Substitutions in an antibody Fv designed against a viral glutaredoxin

Target, viral glutaredoxin: MKIEIYGIPEELFKCPGCIAAVDFCKSYSFDYEFIPVLIKDESPIGFRYDIERIDECKTRANKDTRPRQYPQIFVDDKWIGGYQTFKEKYEAGEL

Starting Fv, with each chain numbered sequentially: VH: QVQLVQSGAEVKKPGSSVKVSCKASGGSSAIIGISWVRQAPGQGLEYLGYIIPRYDKTRYNQKFKGRVTITADKSTSTAYMELSSLRSEDTAVYYCARAEYTEDDDSPFGYWGQGTMVTVSS VL: DVVMTQSPLSLPVTLGQPASISCRSSQSLLYFDGNYMLYWFQQRPGQSPRRLIYKASNRSSGVPDRFSGSGSGTDFTLKISRVEAEDVGVYYCMQYLRFPPTFGQGTKLEIK

All structures and binding effects were predicted computationally, and none was measured.

The first design combined heavy-chain Tyr101Arg with light-chain Leu97Tyr/Arg98Asn/Pro101Glu. Tyr101 had rested against target Ile45 and hydrogen-bonded through its backbone to target Tyr49, while the three light-chain residues had grazed the loop around target Pro44. With these substitutions introduced, predicted affinity fell below that of the starting design. The new side chains could not be placed reliably, but exchanging a ring for a charge beside the nonpolar Ile45 may have contributed.

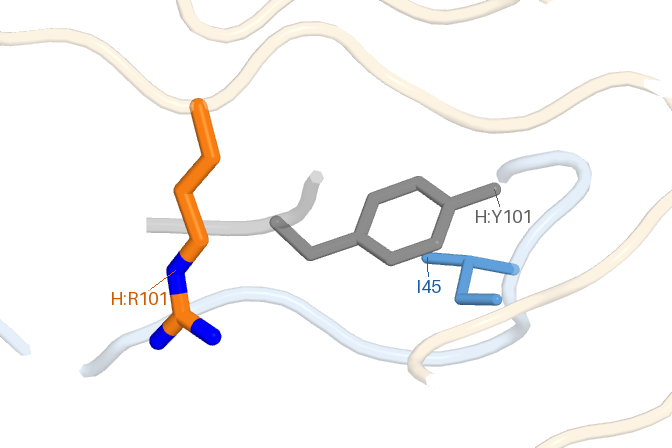
Heavy-chain Tyr101Arg overlaid on the earlier pose near target Ile45, with the old side chain gray, the new one orange and the target blue. In every panel, a dashed line is a polar contact in that particular model; the text counts only contacts that most of the models share.

Heavy-chain Ile31Leu/Tyr50Asn replaced an isoleucine that lay against target Phe47 and a tyrosine that contacted target Ile45 and hydrogen-bonded to its backbone. Where these substitutions were made, computed affinity slipped. The binding geometry was uncertain, although asparagine was probably too short to fill both roles of the tyrosine.

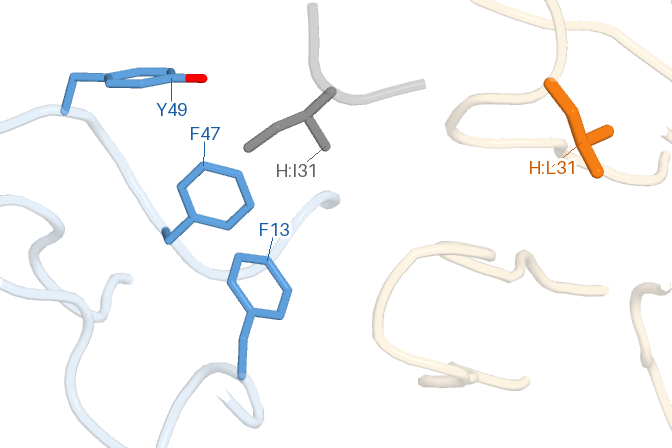
Heavy-chain Ile31Leu overlaid on the earlier pose, with target Phe13, Phe47 and Tyr49.

Heavy-chain Tyr55Phe/Arg59Gly was paired with light-chain Phe32Ile/Phe99Ile. Tyr55 had contacted target Phe13, Arg59 had hydrogen-bonded to the backbone of target Ser43 and Pro44, and Phe32 and Phe99 had met target Arg48 and Pro44, respectively. The modelled interaction suffered. No dependable structure emerged, but glycine could not have supplied the side-chain hydrogen bonds of arginine, one of several possible costs.

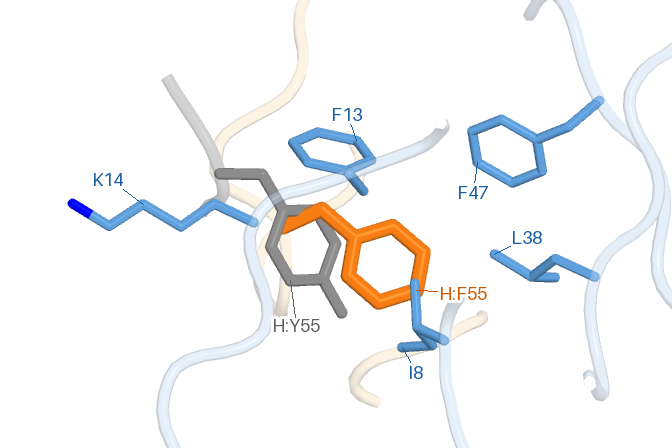
Heavy-chain Tyr55Phe among target Ile8, Phe13, Lys14, Leu38 and Phe47.

The next design joined heavy-chain Tyr55Thr to light-chain Tyr31His/Arg98Gln/Phe99Val. The original residues had, in order, contacted target Phe13, hydrogen-bonded to target Asp41, brushed target Glu42 and Pro44, and leaned on Pro44. The target was predicted to find this variant a looser partner than the starting design. Its contacts remained unresolved, though shrinking three aromatic residues plausibly reduced the buried surface.

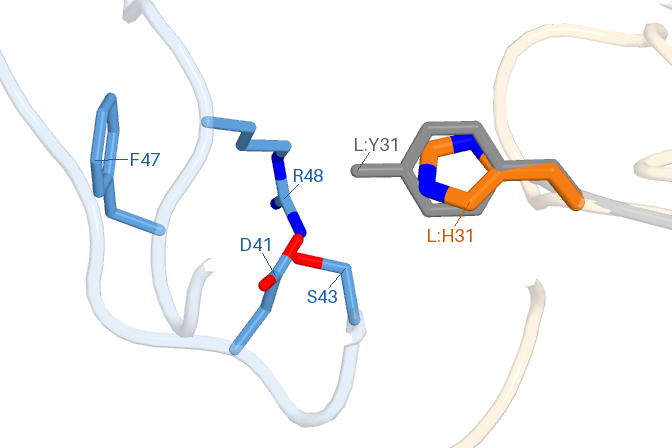
Light-chain Tyr31His superimposed on the earlier pose, with target Asp41, Ser43, Phe47 and Arg48.

Heavy-chain Arg59Lys with light-chain Tyr31Asn/Tyr96His/Pro101Asp altered residues facing the target loop from Asp41 to Pro44. Arg59 and Tyr31 had hydrogen-bonded to it, while Tyr96 and, more lightly, Pro101 had touched Pro44. Affinity was estimated to be lower than that of the starting design. The complex could not be modelled with confidence, but the loop's acidic residues and nonpolar proline may have been a poor match for an added aspartate and a smaller, more polar ring.

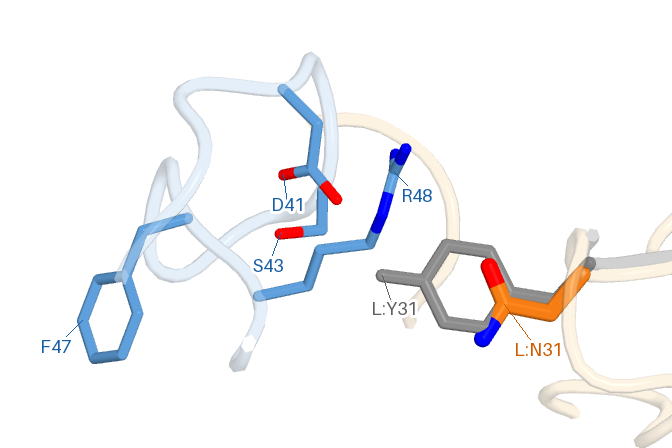
Light-chain Tyr31Asn superimposed on the earlier pose, with target Asp41, Ser43, Phe47 and Arg48.

Heavy-chain Tyr55Phe, beside target Phe13, was then combined with light-chain Tyr36Asn, at a position without persistent target contact. Predicted binding was worse than that of the starting design. Without a reliable structure or separate variants, loss of the Tyr55 hydroxyl could not be distinguished from an indirect effect on CDR-L1.

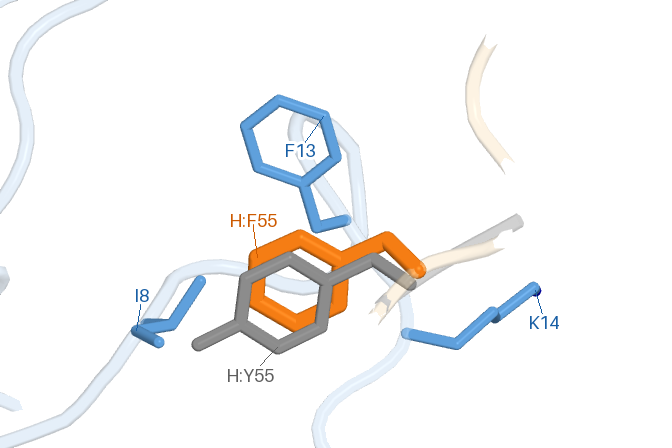
Heavy-chain Tyr55Phe beside target Ile8, Phe13 and Lys14.

Light-chain Tyr96Thr/Phe99Tyr changed the CDR-L3 rings that sat against target Pro44. With the pair introduced, computed affinity fell. The new arrangement was uncertain. Proline packs well against aromatic faces, so removing the ring at position 96 was a plausible cause, although the hydroxyl added at 99 may also have mattered.

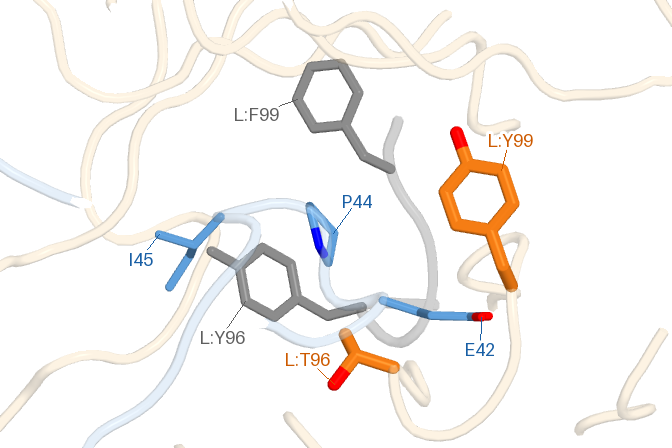
Light-chain Tyr96Thr/Phe99Tyr with target Glu42, Pro44 and Ile45.

Heavy-chain Glu103Pro replaced a CDR-H3 residue that lay along target Tyr49, Ile51 and Arg66 and formed a salt bridge with target Arg68. When this substitution was made in the starting design, predicted affinity slipped. The proline could not be confidently located, and the cost may have reflected the missing charge or a backbone restriction that this sequence accommodated poorly.

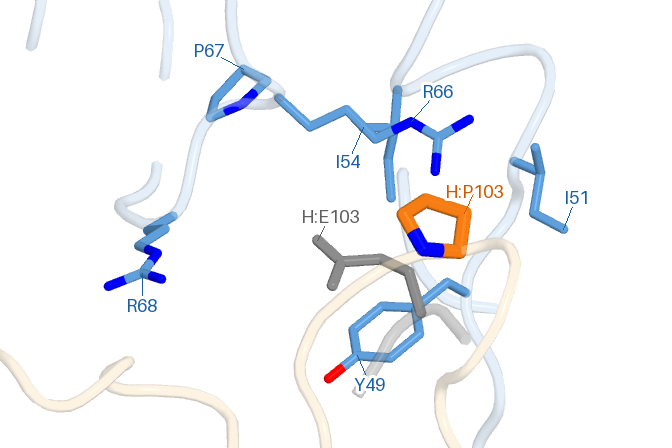
Heavy-chain Glu103Pro with target Tyr49, Ile51, Ile54, Arg66, Pro67 and Arg68.

Heavy-chain Gly33Ala added a methyl group at a CDR-H1 position that had made no lasting contact with the target. The predicted interaction benefited greatly, and this became the best design so far, with Ala33 carried forward. The alanine only grazed target Ile45, which hardly explained so large a gain. Because alanine allows fewer backbone conformations than glycine, it may have steadied the loop in a shape suited to binding.

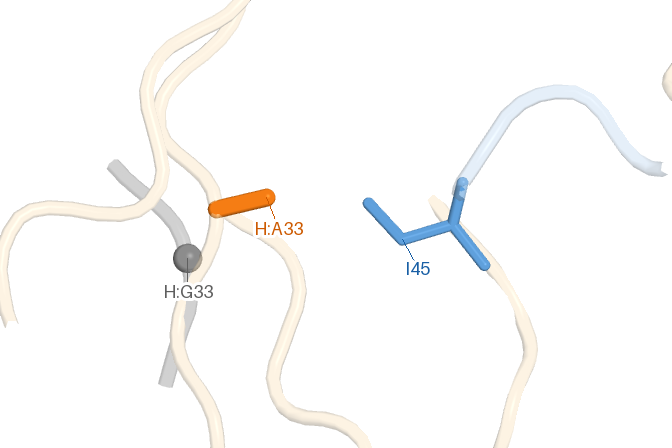
Heavy-chain Gly33Ala beside target Ile45.

On this background, heavy-chain Tyr55Leu replaced the CDR-H2 ring adjoining target Phe13. The target was expected to find this variant a looser partner than the best design so far. Leucine contacted target Leu12 and Phe13, and other contacts shifted. Heavy-chain Arg54 reached Phe13, for example, while heavy-chain Ile52 lost it and heavy-chain Arg59 lost its hydrogen bond to target Ser43. New polar contacts from heavy-chain Lys57 and Asp104 apparently did not compensate, suggesting that the flat tyrosine organized this patch better than a branched side chain.

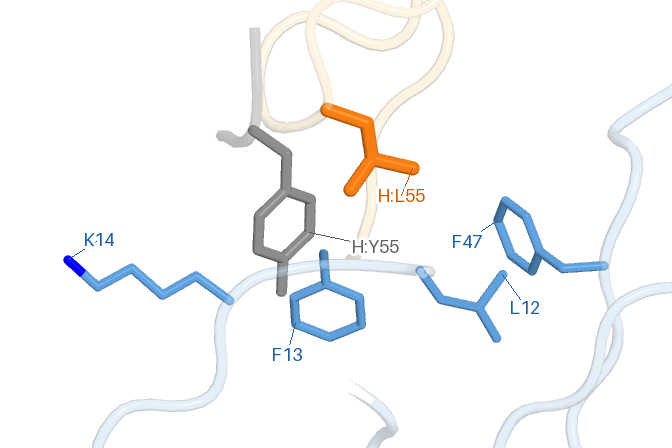
Heavy-chain Tyr55Leu with target Leu12, Phe13, Lys14 and Phe47.

Light-chain Phe32Tyr added a hydroxyl to the CDR-L1 ring lying against target Arg48. Affinity was estimated to be close to that of the best design so far, and the substitution was not retained. Tyrosine kept the Arg48 contact, presumably because either ring could lie against arginine. Elsewhere, light-chain Tyr31 gained contact with target Ser43, and heavy-chain Glu103 parted from target Ile51.

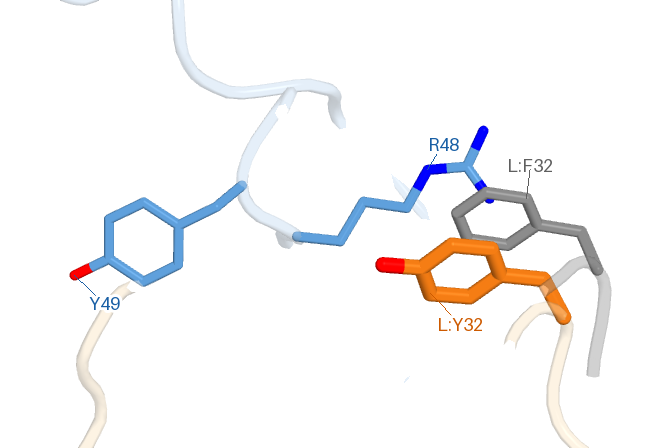
Light-chain Phe32Tyr with target Arg48 and Tyr49.

Light-chain Tyr31Trp replaced the hydrogen-bond partner of target Asp41. Computed binding was on par with that of the best design so far, which remained unchanged. Tryptophan spread across target Asp41, Glu42 and Ser43, perhaps trading the hydrogen bond for broader packing. Heavy-chain Ser29 and Tyr55 also reached target Arg68 and Ile8, respectively, while heavy-chain Arg59 lost its bond to Ser43.

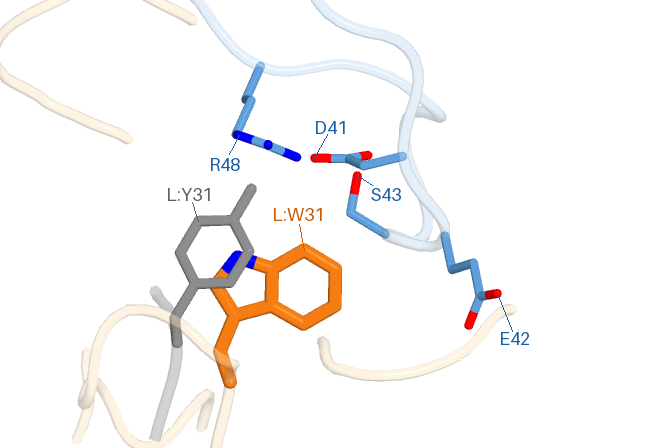
Light-chain Tyr31Trp with target Asp41, Glu42, Ser43 and Arg48.

Heavy-chain Tyr50Ile/Thr102Asn came next. Tyr50 had lain against target Ile45 and hydrogen-bonded to the backbone of Pro44 and Ile45, whereas Thr102 had only brushed target Tyr49. With both introduced, predicted affinity fell. Ile50 made only glancing contact with Pro44 and Ile45, Asn102 skimmed target Tyr49 and Arg68, and the contact with target Ile51 disappeared. The likelier cause was isoleucine's shorter reach and lack of a hydroxyl, although neither substitution was tested alone.

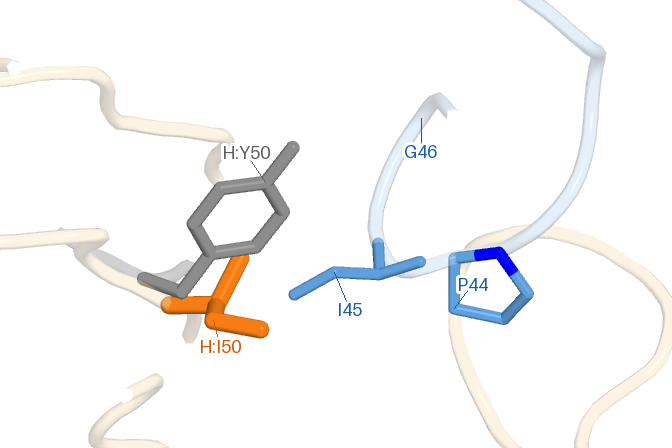
Heavy-chain Tyr50Ile with target Pro44, Ile45 and Gly46.

Heavy-chain Thr102Phe, at the fringe of target Tyr49, was paired with light-chain Tyr31Lys, which removed the hydroxyl bonded to target Asp41. Where these were made, modelled affinity climbed, and both were carried forward in the new best design so far. Phe102 still only brushed Tyr49, and Lys31 found no steady partner, so direct contacts did not explain the gain. Heavy-chain Ser29 and Tyr55 reached target Arg68 and Ile8 while heavy-chain Glu103 left target Ile51, but each shift had also occurred in designs that did not improve.

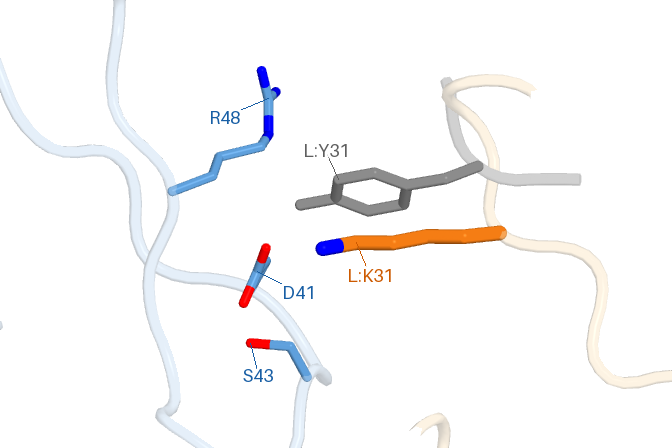
Light-chain Tyr31Lys with target Asp41, Ser43 and Arg48.

Heavy-chain Ala99Ser/Phe102Thr/Glu103Pro with light-chain Lys31Tyr reversed those two substitutions and added two others. Ala99 and Lys31 had lacked stable target contacts, Phe102 had grazed target Tyr49, and Glu103 had contacted target Tyr49 and Arg66 while pairing with Arg68. The predicted interaction benefited relative to the best design so far. Pro103 nestled against target Tyr49, Ile54 and Arg66, with a backbone hydrogen bond to Arg66. Thr102 met Arg68, Tyr31 regained its bond to target Asp41, and Ser99 had no steady target contact. Heavy-chain Asp104 formed salt bridges with both arginines, perhaps making the glutamate dispensable. Since Glu103Pro alone had been unfavorable in the starting design, any benefit from proline probably depended on its surroundings, possibly heavy-chain Ala33 or Ser99.

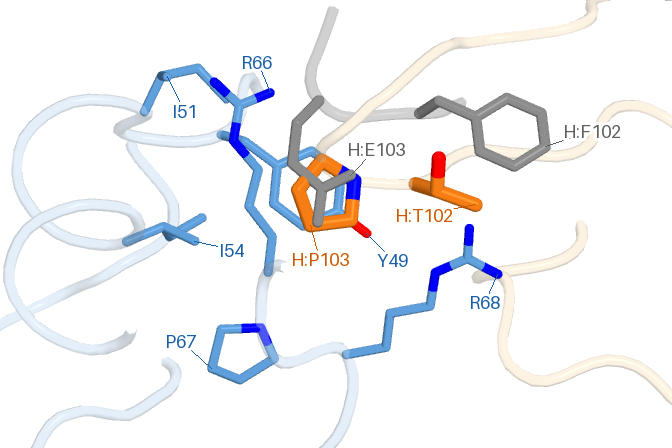
Heavy-chain Phe102Thr/Glu103Pro with target Tyr49, Ile51, Ile54, Arg66, Pro67 and Arg68.

This design ranked best overall and was predicted to bind far better than the starting Fv, from which it differed by heavy-chain Gly33Ala/Ala99Ser/Glu103Pro. Its interface was modelled with confidence.

Final Fv: VH: QVQLVQSGAEVKKPGSSVKVSCKASGGSSAIIAISWVRQAPGQGLEYLGYIIPRYDKTRYNQKFKGRVTITADKSTSTAYMELSSLRSEDTAVYYCARSEYTPDDDSPFGYWGQGTMVTVSS VL: DVVMTQSPLSLPVTLGQPASISCRSSQSLLYFDGNYMLYWFQQRPGQSPRRLIYKASNRSSGVPDRFSGSGSGTDFTLKISRVEAEDVGVYYCMQYLRFPPTFGQGTKLEIK

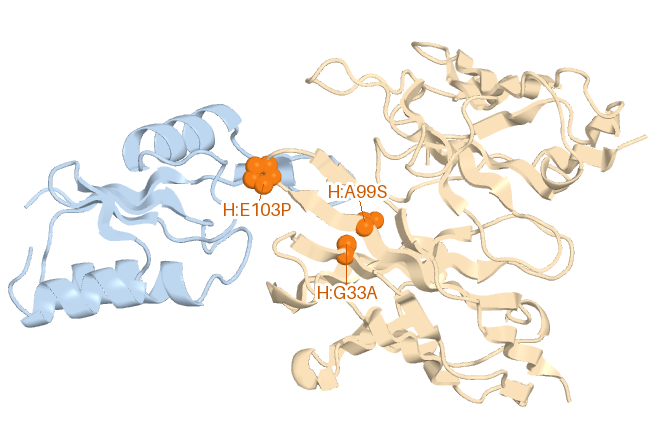
The final complex, with the target pale blue, the binder pale orange and the side chains that differ from the start as orange spheres.

Overall, the predictions favored a binder that surrounded target Pro44 and Ile45 with aromatic rings, supplied by heavy-chain Tyr50 and Tyr101 and light-chain Tyr96 and Phe99, and that reached the loop's backbone with long hydrogen-bond donors, heavy-chain Tyr50 and Arg59. Target Phe13 and Phe47 were matched by the nonpolar surfaces of heavy-chain Ile31, Ile52 and Tyr55. Target Arg66 and Arg68 were met by the acidic heavy-chain Asp104, with proline at 103 favored only in a design that also held Ala33 and Ser99. The clearest single preference was for alanine over glycine at heavy-chain 33. Light-chain 32 accepted phenylalanine or tyrosine, and light-chain 31 accepted tyrosine, tryptophan or, alongside another substitution, lysine. The predictions argued against leucine at heavy-chain 55 and against removing the rings or backbone-directed donors around target Pro44 and Ile45, although the latter evidence came only from combined substitutions.